The target is an MBL fold metallo-hydrolase from Dyadobacter.

Target sequence: MEILPLEEGIYSVDKKKNLSPVTGLDSAQVPGFLQMAVRPFLIRLKNDLVLLDCGLGIVNGSYMMTSVLGHHGINSGQITKVLLSHLHKDHIEGLGYFQNSEFVQQFGNATIYANRQEHDYALSQKGNPSYNDDLVEQLAGFPNLQLMDAMQGNLSPEIYFEVVDGHTPYHLAFRISEGDQTIFYGGDNLPQAHYLDYHIAYKTDYDGKKAMTLRQKWQNESKHKHWTVLLYHDLKLPMLKFNN

Starting minibinder sequence: MAKFKHLLKRGSEIDVTIELNDEGIWVATLDPPDPLPFIVEIPEDSLEDAYKKVEEFLELVDEDPSIPAN

Predicted structure:
């Protein structure tokens, strides 16, 4: 199993949930707002090329997935599975880009997995700046979208999912195992390493207390079972390895 | 229960409450005012450990741009 972080860069997030690239200037000068990495993960398995979330779409006129996959010699047509932890815009806009109000998805050879009930919730959240409403509406038209109804299960012998809630209703967590390696991806329930040291919630989390409880459980499991934990938004660390 | 405000170096105040919960665990809650988008809970086995962890976190917030402040 090969774990490839897809570094889309560091972004400042404003009150309206607009993301702006941090270009090495003025991070201390951006008033009162979160800075975060945007980091999907590419997982190479024997029989799958798996994308964990999709990042941002067009940034400064360029489709980010082209460059971040291209750095590893990969194009989006080679991806076999796309696993969406949740449907917030900074995790799904990288599925493609809009052309003339139509969303042109870029993963046509993949199966795209998302939770059906979260999709229903996202459709009910029109005007919520965490969602791209036009994209959420167009998702159902994707011929390769698998909307999942199960609360847990396997997508393959290697890939396990569970509905955990927390950051969003019906948020997914993924565990991928091949050989003696196991990775765990908690999405935005576990976005940064410091969330294991301090129980942090966003005030806009759906169930921030559950997110905190989940992290305690996952920290204990990862330590005892020696999981590699993937961190989508950590500025410094793409992952944590528990080798003791 | 302890209840106090802490002034961050960047000028925002954070409300801090440390309480014993129904499970016998001391929980520090750090709740900054708007526009700061987060809340922190720190469970510890003793009041002293909870207070120490709060001080460590407040120092982190002053130094870490991934935890927003004004």
């Amino acid at each position: 199993m090969e774990i490839l972080p897809l570094e889309e860069g560091i972004y400042s997030v404003d009150k309206k949930k607009n993301l702006s690239p941090v270009t090495g200037l003025d991070s201390a000068q951006v008033p009162g707002f979160l800075q975060m990495a945007v980091r999907p993960f590419l997982i190479r398995l024997k029989n799958d090329l798996v994308l964990l979330d999709c990042g941002l779409g067009i940034v400064n006129g360029s489709y980010m997935m082209t460059s971040v996959l291209g750095h590893h010699g990969i194009n989006s047509g080679q991806i076999t599975k796309v696993l969406l932890s949740h449907l917030h815009k900074d995790h799904i806009e990288g599925l493609g880009y809009f052309q003339n109000s139509e969303f042109v998805q870029q993963f046509g050879n993949a199966t795209i997995y998302a939770n059906r009930q979260e999709h229903d919730y996202a459709l009910s959240q029109k005007g919520n700046p965490s969602y791209n409403d036009d994209l959420v509406e167009q998702l159902a038209g994707f011929p390769n979208l698998q909307l999942m109804d199960a609360m847990q299960g396997n997508l393959s012998p290697e890939i396990y999912f569970e509905v955990v809630d927390g950051h969003t209703p019906y948020h997914l967590a993924f565990r991928i195992s091949e050989g003696d390696q196991t990775i765990f991806y908690g999405g935005d329930n576990l976005p940064q390493a410091h969330y294991l040291d301090y129980h942090i919630a966003y005030k806009t989390d759906y169930d921030g207390k559950k997110a905190m409880t989940l992290r305690q459980k996952w920290q204990n499991e990862s330590k005892h079972k020696h999981w590699t934990v993937l961190l989508y938004h950590d500025l410094k660390l793409p992952m944590l390895k528990f080798n003791n | 229960m302890a209840k106090f405000k802490h002034l961050l170096k960047r000028g925002s105040e954070i409300d801090v409450t440390i309480e014993l919960n129904d499970e016998g665990i001391w929980v520090a809650t750090l709740d900054p005012p708007d526009p700061l988008p987060f809340i922190v809970e720190i469970p510890e086995d003793s009041l002293e450990d909870a207070y120490k962890k709060v001080e460590e976190f407040l120092e982190l917030v002053d130094e870490d741009p991934s935890i927003p402040a004004n």

All structures here are computed, and every verdict on binding comes from those models rather than from a measurement.

According to the prediction, Phe38Leu + Ile67Val makes the binder no better or worse at holding the target. Both original side chains only graze it. Leu38, on the binder's fourth strand, settles against target Tyr202, while Val67, in the C-terminal loop, stays marginal. The pose shifts, trading some contacts for others, and the starting design is kept.

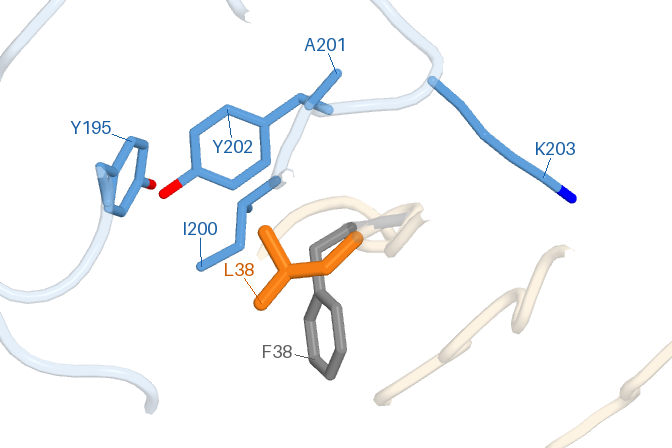
Phe38Leu near target Ile200, Tyr202 and Lys203, with the old side chain gray, the new one orange and target residues blue. The close-ups each come from a single predicted structure, whose polar contacts are dashed; some don't hold up in repeat predictions, and the text doesn't count them.

With Pro65Thr, the binder is predicted to bind as before. Pro65, in the C-terminal loop, makes a backbone hydrogen bond with target Gln35, whereas threonine leans on target Leu34 instead. The pose shifts and binder Glu23 gains a salt bridge to target Lys209, which may offset the lost bond. The substitution is not kept.

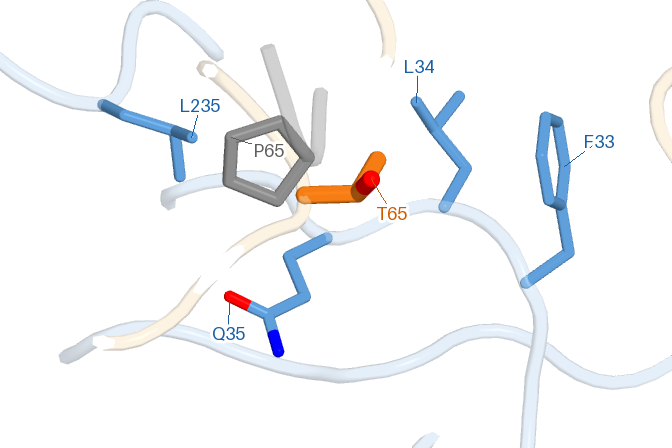
Pro65Thr near target Leu34 and Gln35.

What happens to predicted binding with Ser66Thr is that it goes down. Ser66, in the same loop, hydrogen-bonds to target Gln192 and rests against target Leu235. Threonine keeps the hydroxyl but adds a methyl branch, which may crowd this spot or disturb the loop. The mutant cannot be placed reliably on the target, so that remains a guess, and serine stays.

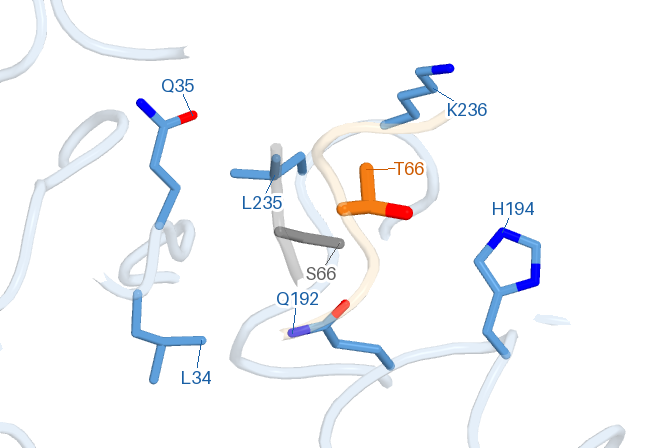
Ser66Thr near target Gln192 and Leu235.

The Glu41Gln mutant's predicted affinity stays about level with the best design so far. On the fourth strand, Glu41 pairs its backbone with target His199, forms a salt bridge with Lys209 and lies against Met212. Neutral glutamine keeps only the backbone bond, suggesting that strand pairing matters more here than charge. Glu41 is retained.

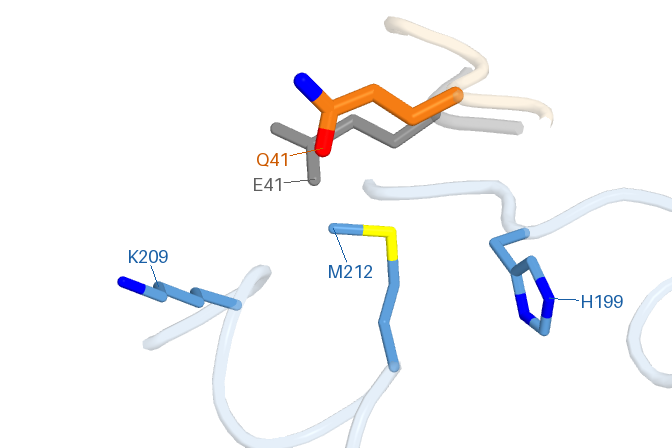
Glu41Gln near target His199, Lys209 and Met212.

When Asp34Gln + Ile67Phe is assessed, the mutant is predicted to bind more strongly than the best design so far. Binder loop residue 34 only brushes target Lys203 in either form. Phe67, however, reaches target His194 and Ile200, where isoleucine had merely grazed target Leu34. A broad ring suits these aromatic and aliphatic neighbors and is a plausible source of the gain, though this mutant cannot separate the two substitutions. Both are carried forward.

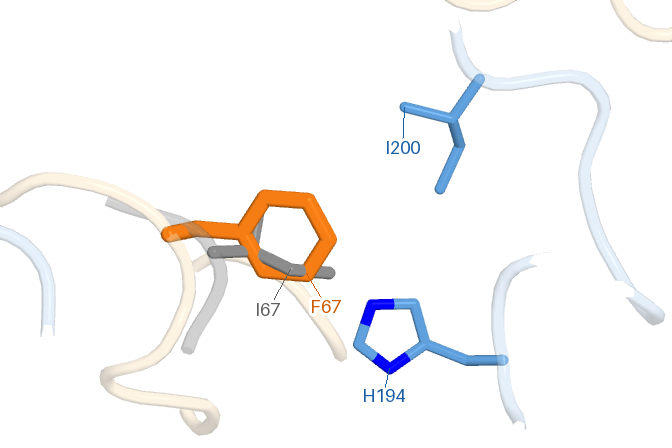
Ile67Phe near target His194 and Ile200.

In comparison to the best design so far, the binder carrying Leu36Asp shows a gain in predicted affinity. Leu36, in the loop before the fourth strand, has little to do with the target. Aspartate forms a salt bridge with target Lys17 and nestles against Thr204, so a carboxylate seems a better match for this polar patch. The pose also shifts: binder Asp31 and Pro32 release target Lys203, while binder Arg10 bonds to the backbone of target Phe33 and binder Glu23 pairs with target Lys209. Asp36 is kept.

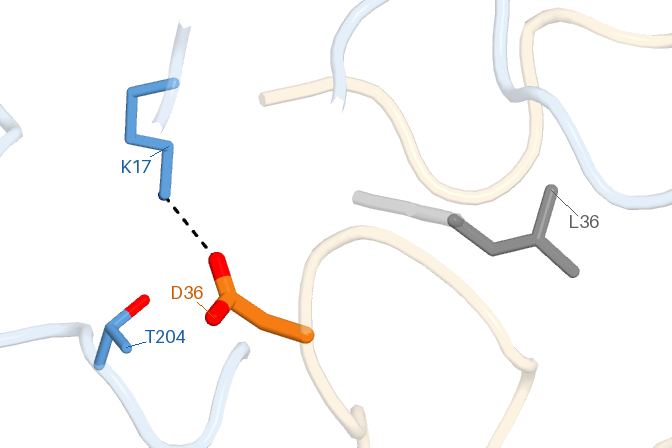
Leu36Asp near target Lys17 and Thr204, with the old binder laid onto the new pose.

According to the prediction, Val40Ala + Glu41Thr + Phe67Ala makes the binder far worse at holding the target. No trustworthy complex emerges. Alanine cannot replace the ring of Phe67 against target His194 and Ile200, and threonine cannot reproduce the salt bridge of Glu41. Val40 had only slight contact, and glutamine was tolerated at 41 earlier, so the missing ring is a likely but unproven cause. None is adopted.

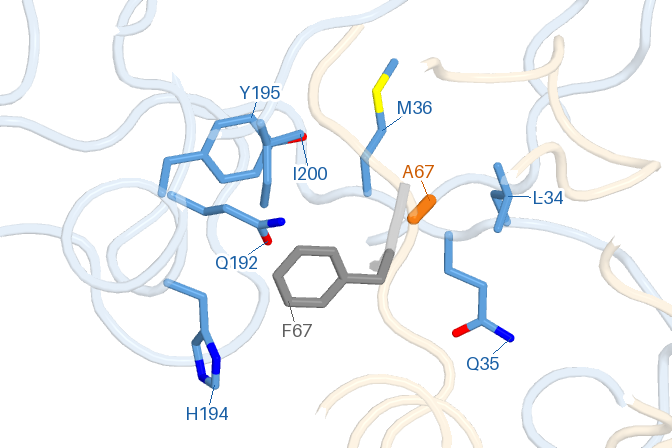
Phe67Ala near target His194, Tyr195 and Ile200, with the mutant laid onto the earlier design's pose.

With Phe57Leu + Phe67Trp, the binder is expected to bind about as readily as the best design so far. Phe57, on the binder's helix, covers target Tyr198 and Ile200, but leucine reaches only Tyr198. Trp67 keeps the contacts of Phe67, extends to target Tyr198 and hydrogen-bonds to His194. The site evidently has room for a larger ring, which may make up for the smaller helix residue. Both phenylalanines stay.

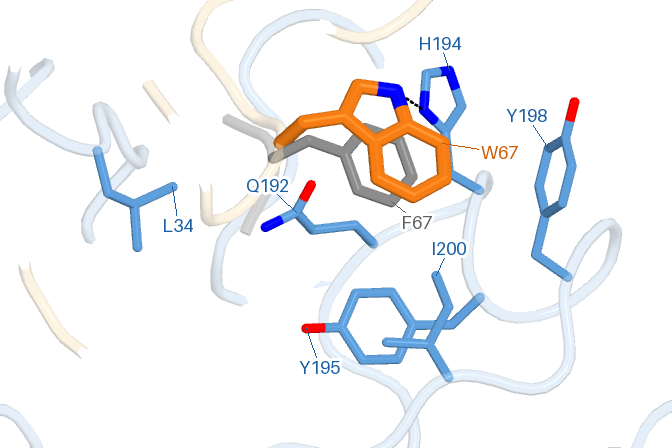
Phe67Trp near target His194, Tyr198 and Ile200.

With Glu59Lys, what happens to predicted binding is that it goes up. This helix position makes no lasting target contact with either charge, so its own contacts do not explain the result. The effect may be indirect, since the binder's tail rearranges: Pro68 meets target Tyr195 and bonds to it through the backbone, and Ala69 bonds likewise to target Gln192, while binder Ser66 gives up a hydrogen bond to that glutamine. Lys59 is carried forward.

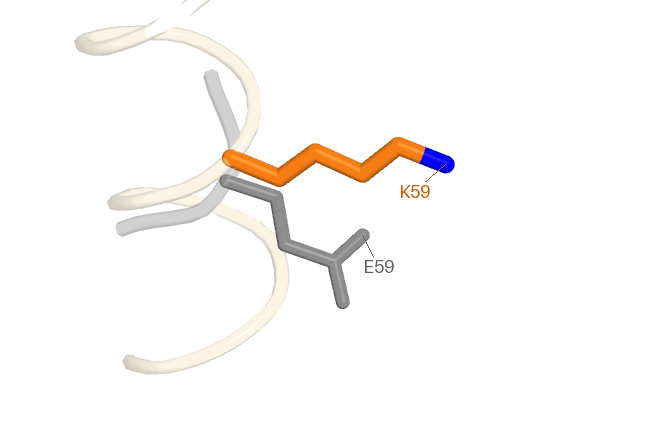
Glu59Lys, with no target residue close enough to be drawn.

The Arg10Ala + Phe38Glu + Phe57Met mutant's predicted affinity sinks far below the best design so far. Its position on the target is uncertain. Beforehand, the binder's loop residue Arg10 only skims the target, but its Phe38 lies against target Tyr202 and its Phe57 against Tyr198 and Ile200. Putting a charge on that largely nonpolar surface while removing both rings is plausibly costly. Leucine was tolerated at 38 and 57 in other mutants, so hydrophobic cover may matter more than aromaticity. All three are dropped.

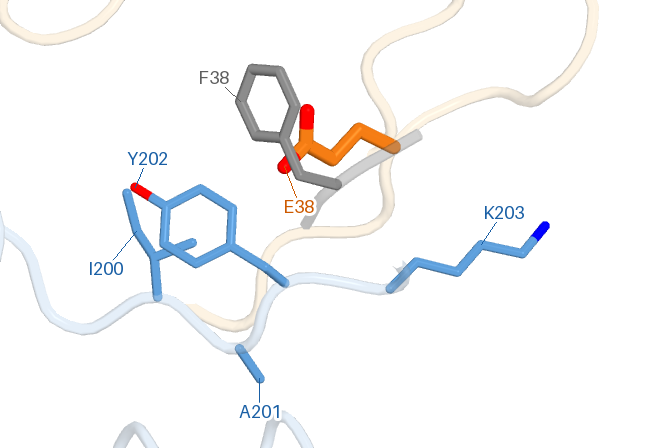
Phe38Glu near target Ile200, Tyr202 and Lys203.

Assessed for binding, Asp36Gln + Pro68Ala + Ala69Val is predicted to hold the target far less strongly than the best design so far. Gln36 reduces the salt bridge with target Lys17 to a hydrogen bond. Ala68 still touches target Leu34 but loses the proline's hold on Tyr195, Ile200 and Tyr202, and Val69 loses the backbone bond to target Gln192. Proline's rigidity may be what presents the tail to this surface, although the weakened Lys17 pairing could share the blame. The mutant is set aside.

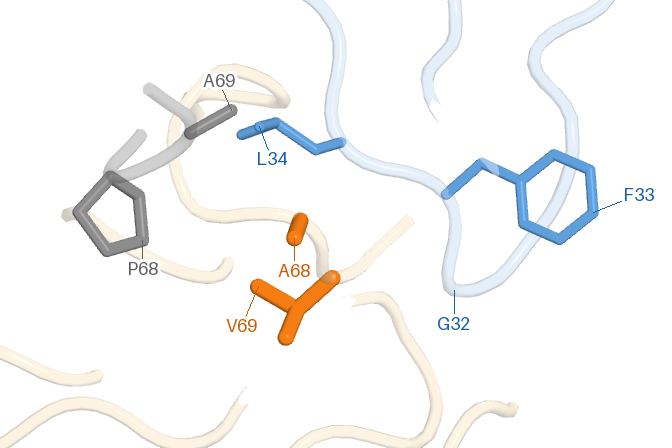
Pro68Ala + Ala69Val near target Gly32, Phe33 and Leu34, with the old binder laid onto the new pose.

In comparison to the best design so far, the binder carrying Gln34Asp shows a loss of predicted affinity. Gln34 lies against target Asp14, and the restored aspartate moves to target Lys15, perhaps repelled by the like charge. Farther away, binder Pro68 lets go of target Tyr195. Glutamine is the better fit in this version of the loop and remains in place.

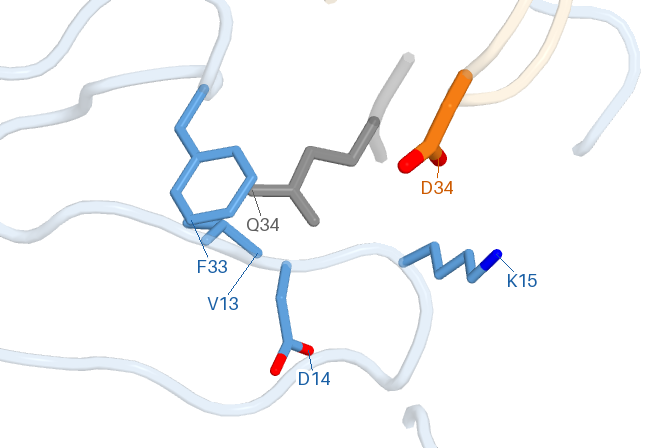
Gln34Asp near target Asp14 and Lys15.

According to the prediction, Pro33Glu + Gln34Asp + Asp36Leu makes the binder far worse at holding the target. Binder residues 33 and 34 lose steady contact, and Leu36 forfeits the salt bridge to target Lys17 along with the contacts to Tyr202 and Thr204. The pose shifts, and binder Asp31 and Pro32 return to target Lys203. Two of these substitutions were already the poorer choice when compared singly, so Glu33 cannot be judged. None is kept.

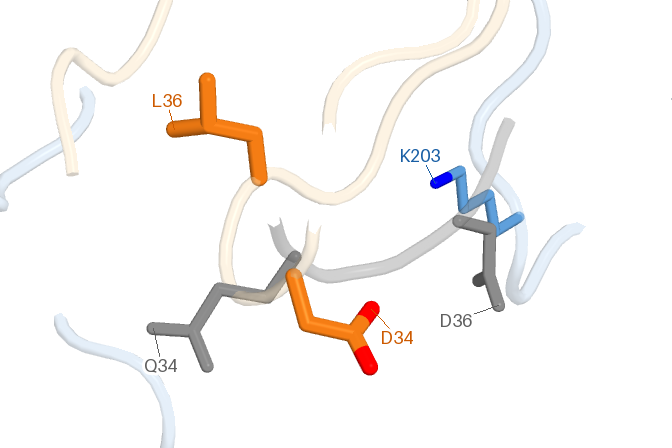
Gln34Asp + Asp36Leu near target Lys203, with the old binder laid onto the new pose.

With Ser12Thr + Gln34Asp + Pro35Gly, the binder is predicted to bind more readily than the best design so far. On the second strand, Thr12 rests against target Phe33, which serine only grazed. Gly35 gives up the proline's contact with target Leu34, and Asp34 moves from target Asp14 to Gly32. At the tail, binder Asn70 gains a hydrogen bond to target His167. Since Gln34Asp was unfavorable alone, its companions presumably compensate, through threonine's extra methyl group, glycine's freedom to reshape the loop, or both. All three are carried forward.

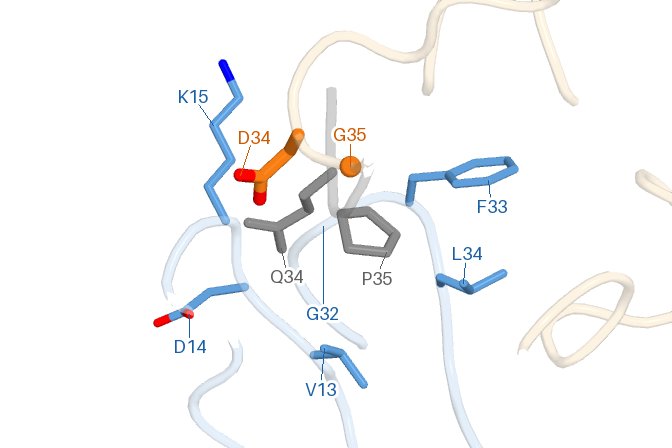
Gln34Asp + Pro35Gly near target Asp14, Lys15, Gly32 and Leu34.

What happens to predicted binding with Pro37Val + Val40Met + Pro65Leu is that it drops sharply. Val37 keeps the backbone bond to target Lys203, and Met40 still meets target Tyr198. Leu65, however, abandons target Gln35 for Phe33, and the binder's tail loses its bonds to target Tyr195 and Gln192. The contacts point toward position 65 without isolating it, and the mutant is discarded.

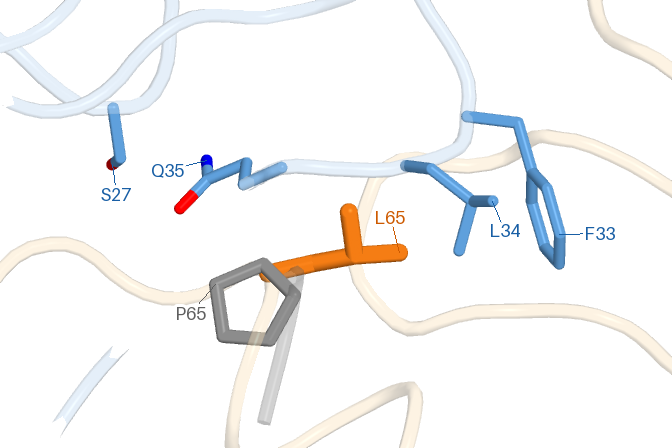
Pro65Leu near target Phe33, Leu34 and Gln35.

The Pro65Ser mutant's predicted affinity falls far below the best design so far. Serine loses the backbone bond to target Gln35 and hardly touches that residue. Binder Ser66 also loses its backbone bond to target Gln192, and binder Phe67 leaves target His194, losses that new salt bridges elsewhere do not offset. Proline probably holds this loop in register. Threonine was tolerated here in the starting design, so either the remodelled tail depends more on proline or threonine fills in where serine cannot. Pro65 stays.

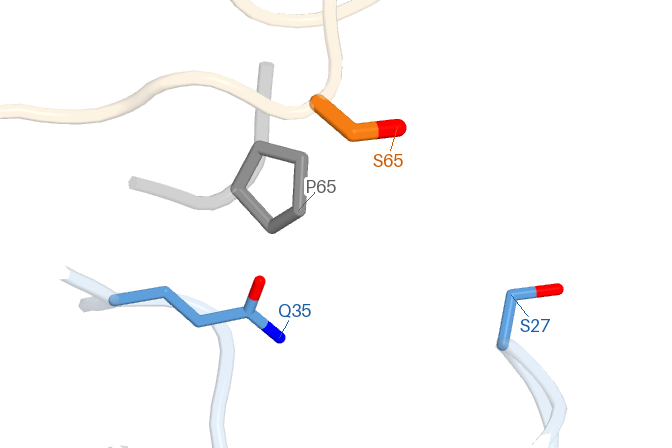
Pro65Ser near target Ser27 and Gln35.

The best design overall is the Ser12Thr + Gln34Asp + Pro35Gly mutant, which is predicted to bind far better than the start, with a confidently modelled interface. It differs from the start by Ser12Thr + Pro35Gly + Leu36Asp + Glu59Lys + Ile67Phe, residue 34 having returned to aspartate.

Final sequence: MAKFKHLLKRGTEIDVTIELNDEGIWVATLDPPDGDPFIVEIPEDSLEDAYKKVEEFLKLVDEDPSFPAN

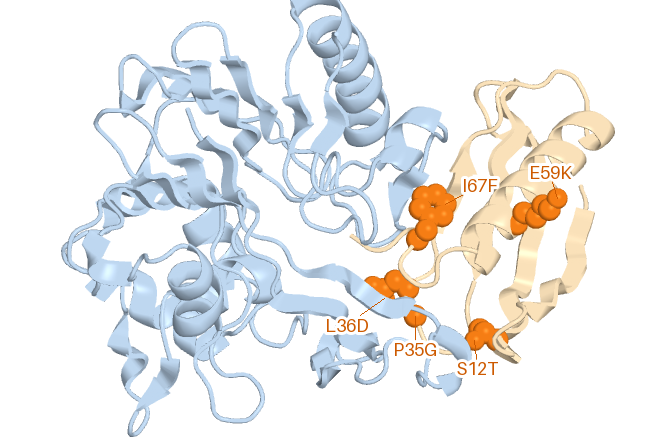
The final complex, with the target pale blue, the binder pale orange and the side chains that differ from the start as orange spheres.

The predictions favor a binder that pairs the backbone of residues 37, 39 and 41 with target Lys203, Ala201 and His199, and flanks that pairing with hydrophobic side chains. These include Phe38 against target Tyr202, Phe57 against Tyr198 and Ile200, and a large aromatic residue at 67 against His194 and Ile200. Target Phe33 is covered by several binder residues, among them Thr12. A carboxylate at binder position 36 is favored for target Lys17, whereas the charge at 41 appears dispensable. Lysine is preferred to glutamate at 59 for reasons the contacts leave open, and the choice at 34 depends on the rest of the design.

In the binder's tail, the models favor Pro65, a small Ser66, and Pro68 followed by Ala69, an arrangement that reaches target Gln35, Gln192, Tyr195 and Tyr202. Single substitutions argue against serine at 65, threonine at 66 and leucine at 36. With less certainty, since they were tested only in combination, the predictions also discourage a charge at 38, alanine at 67, and replacing Pro68 or Ala69.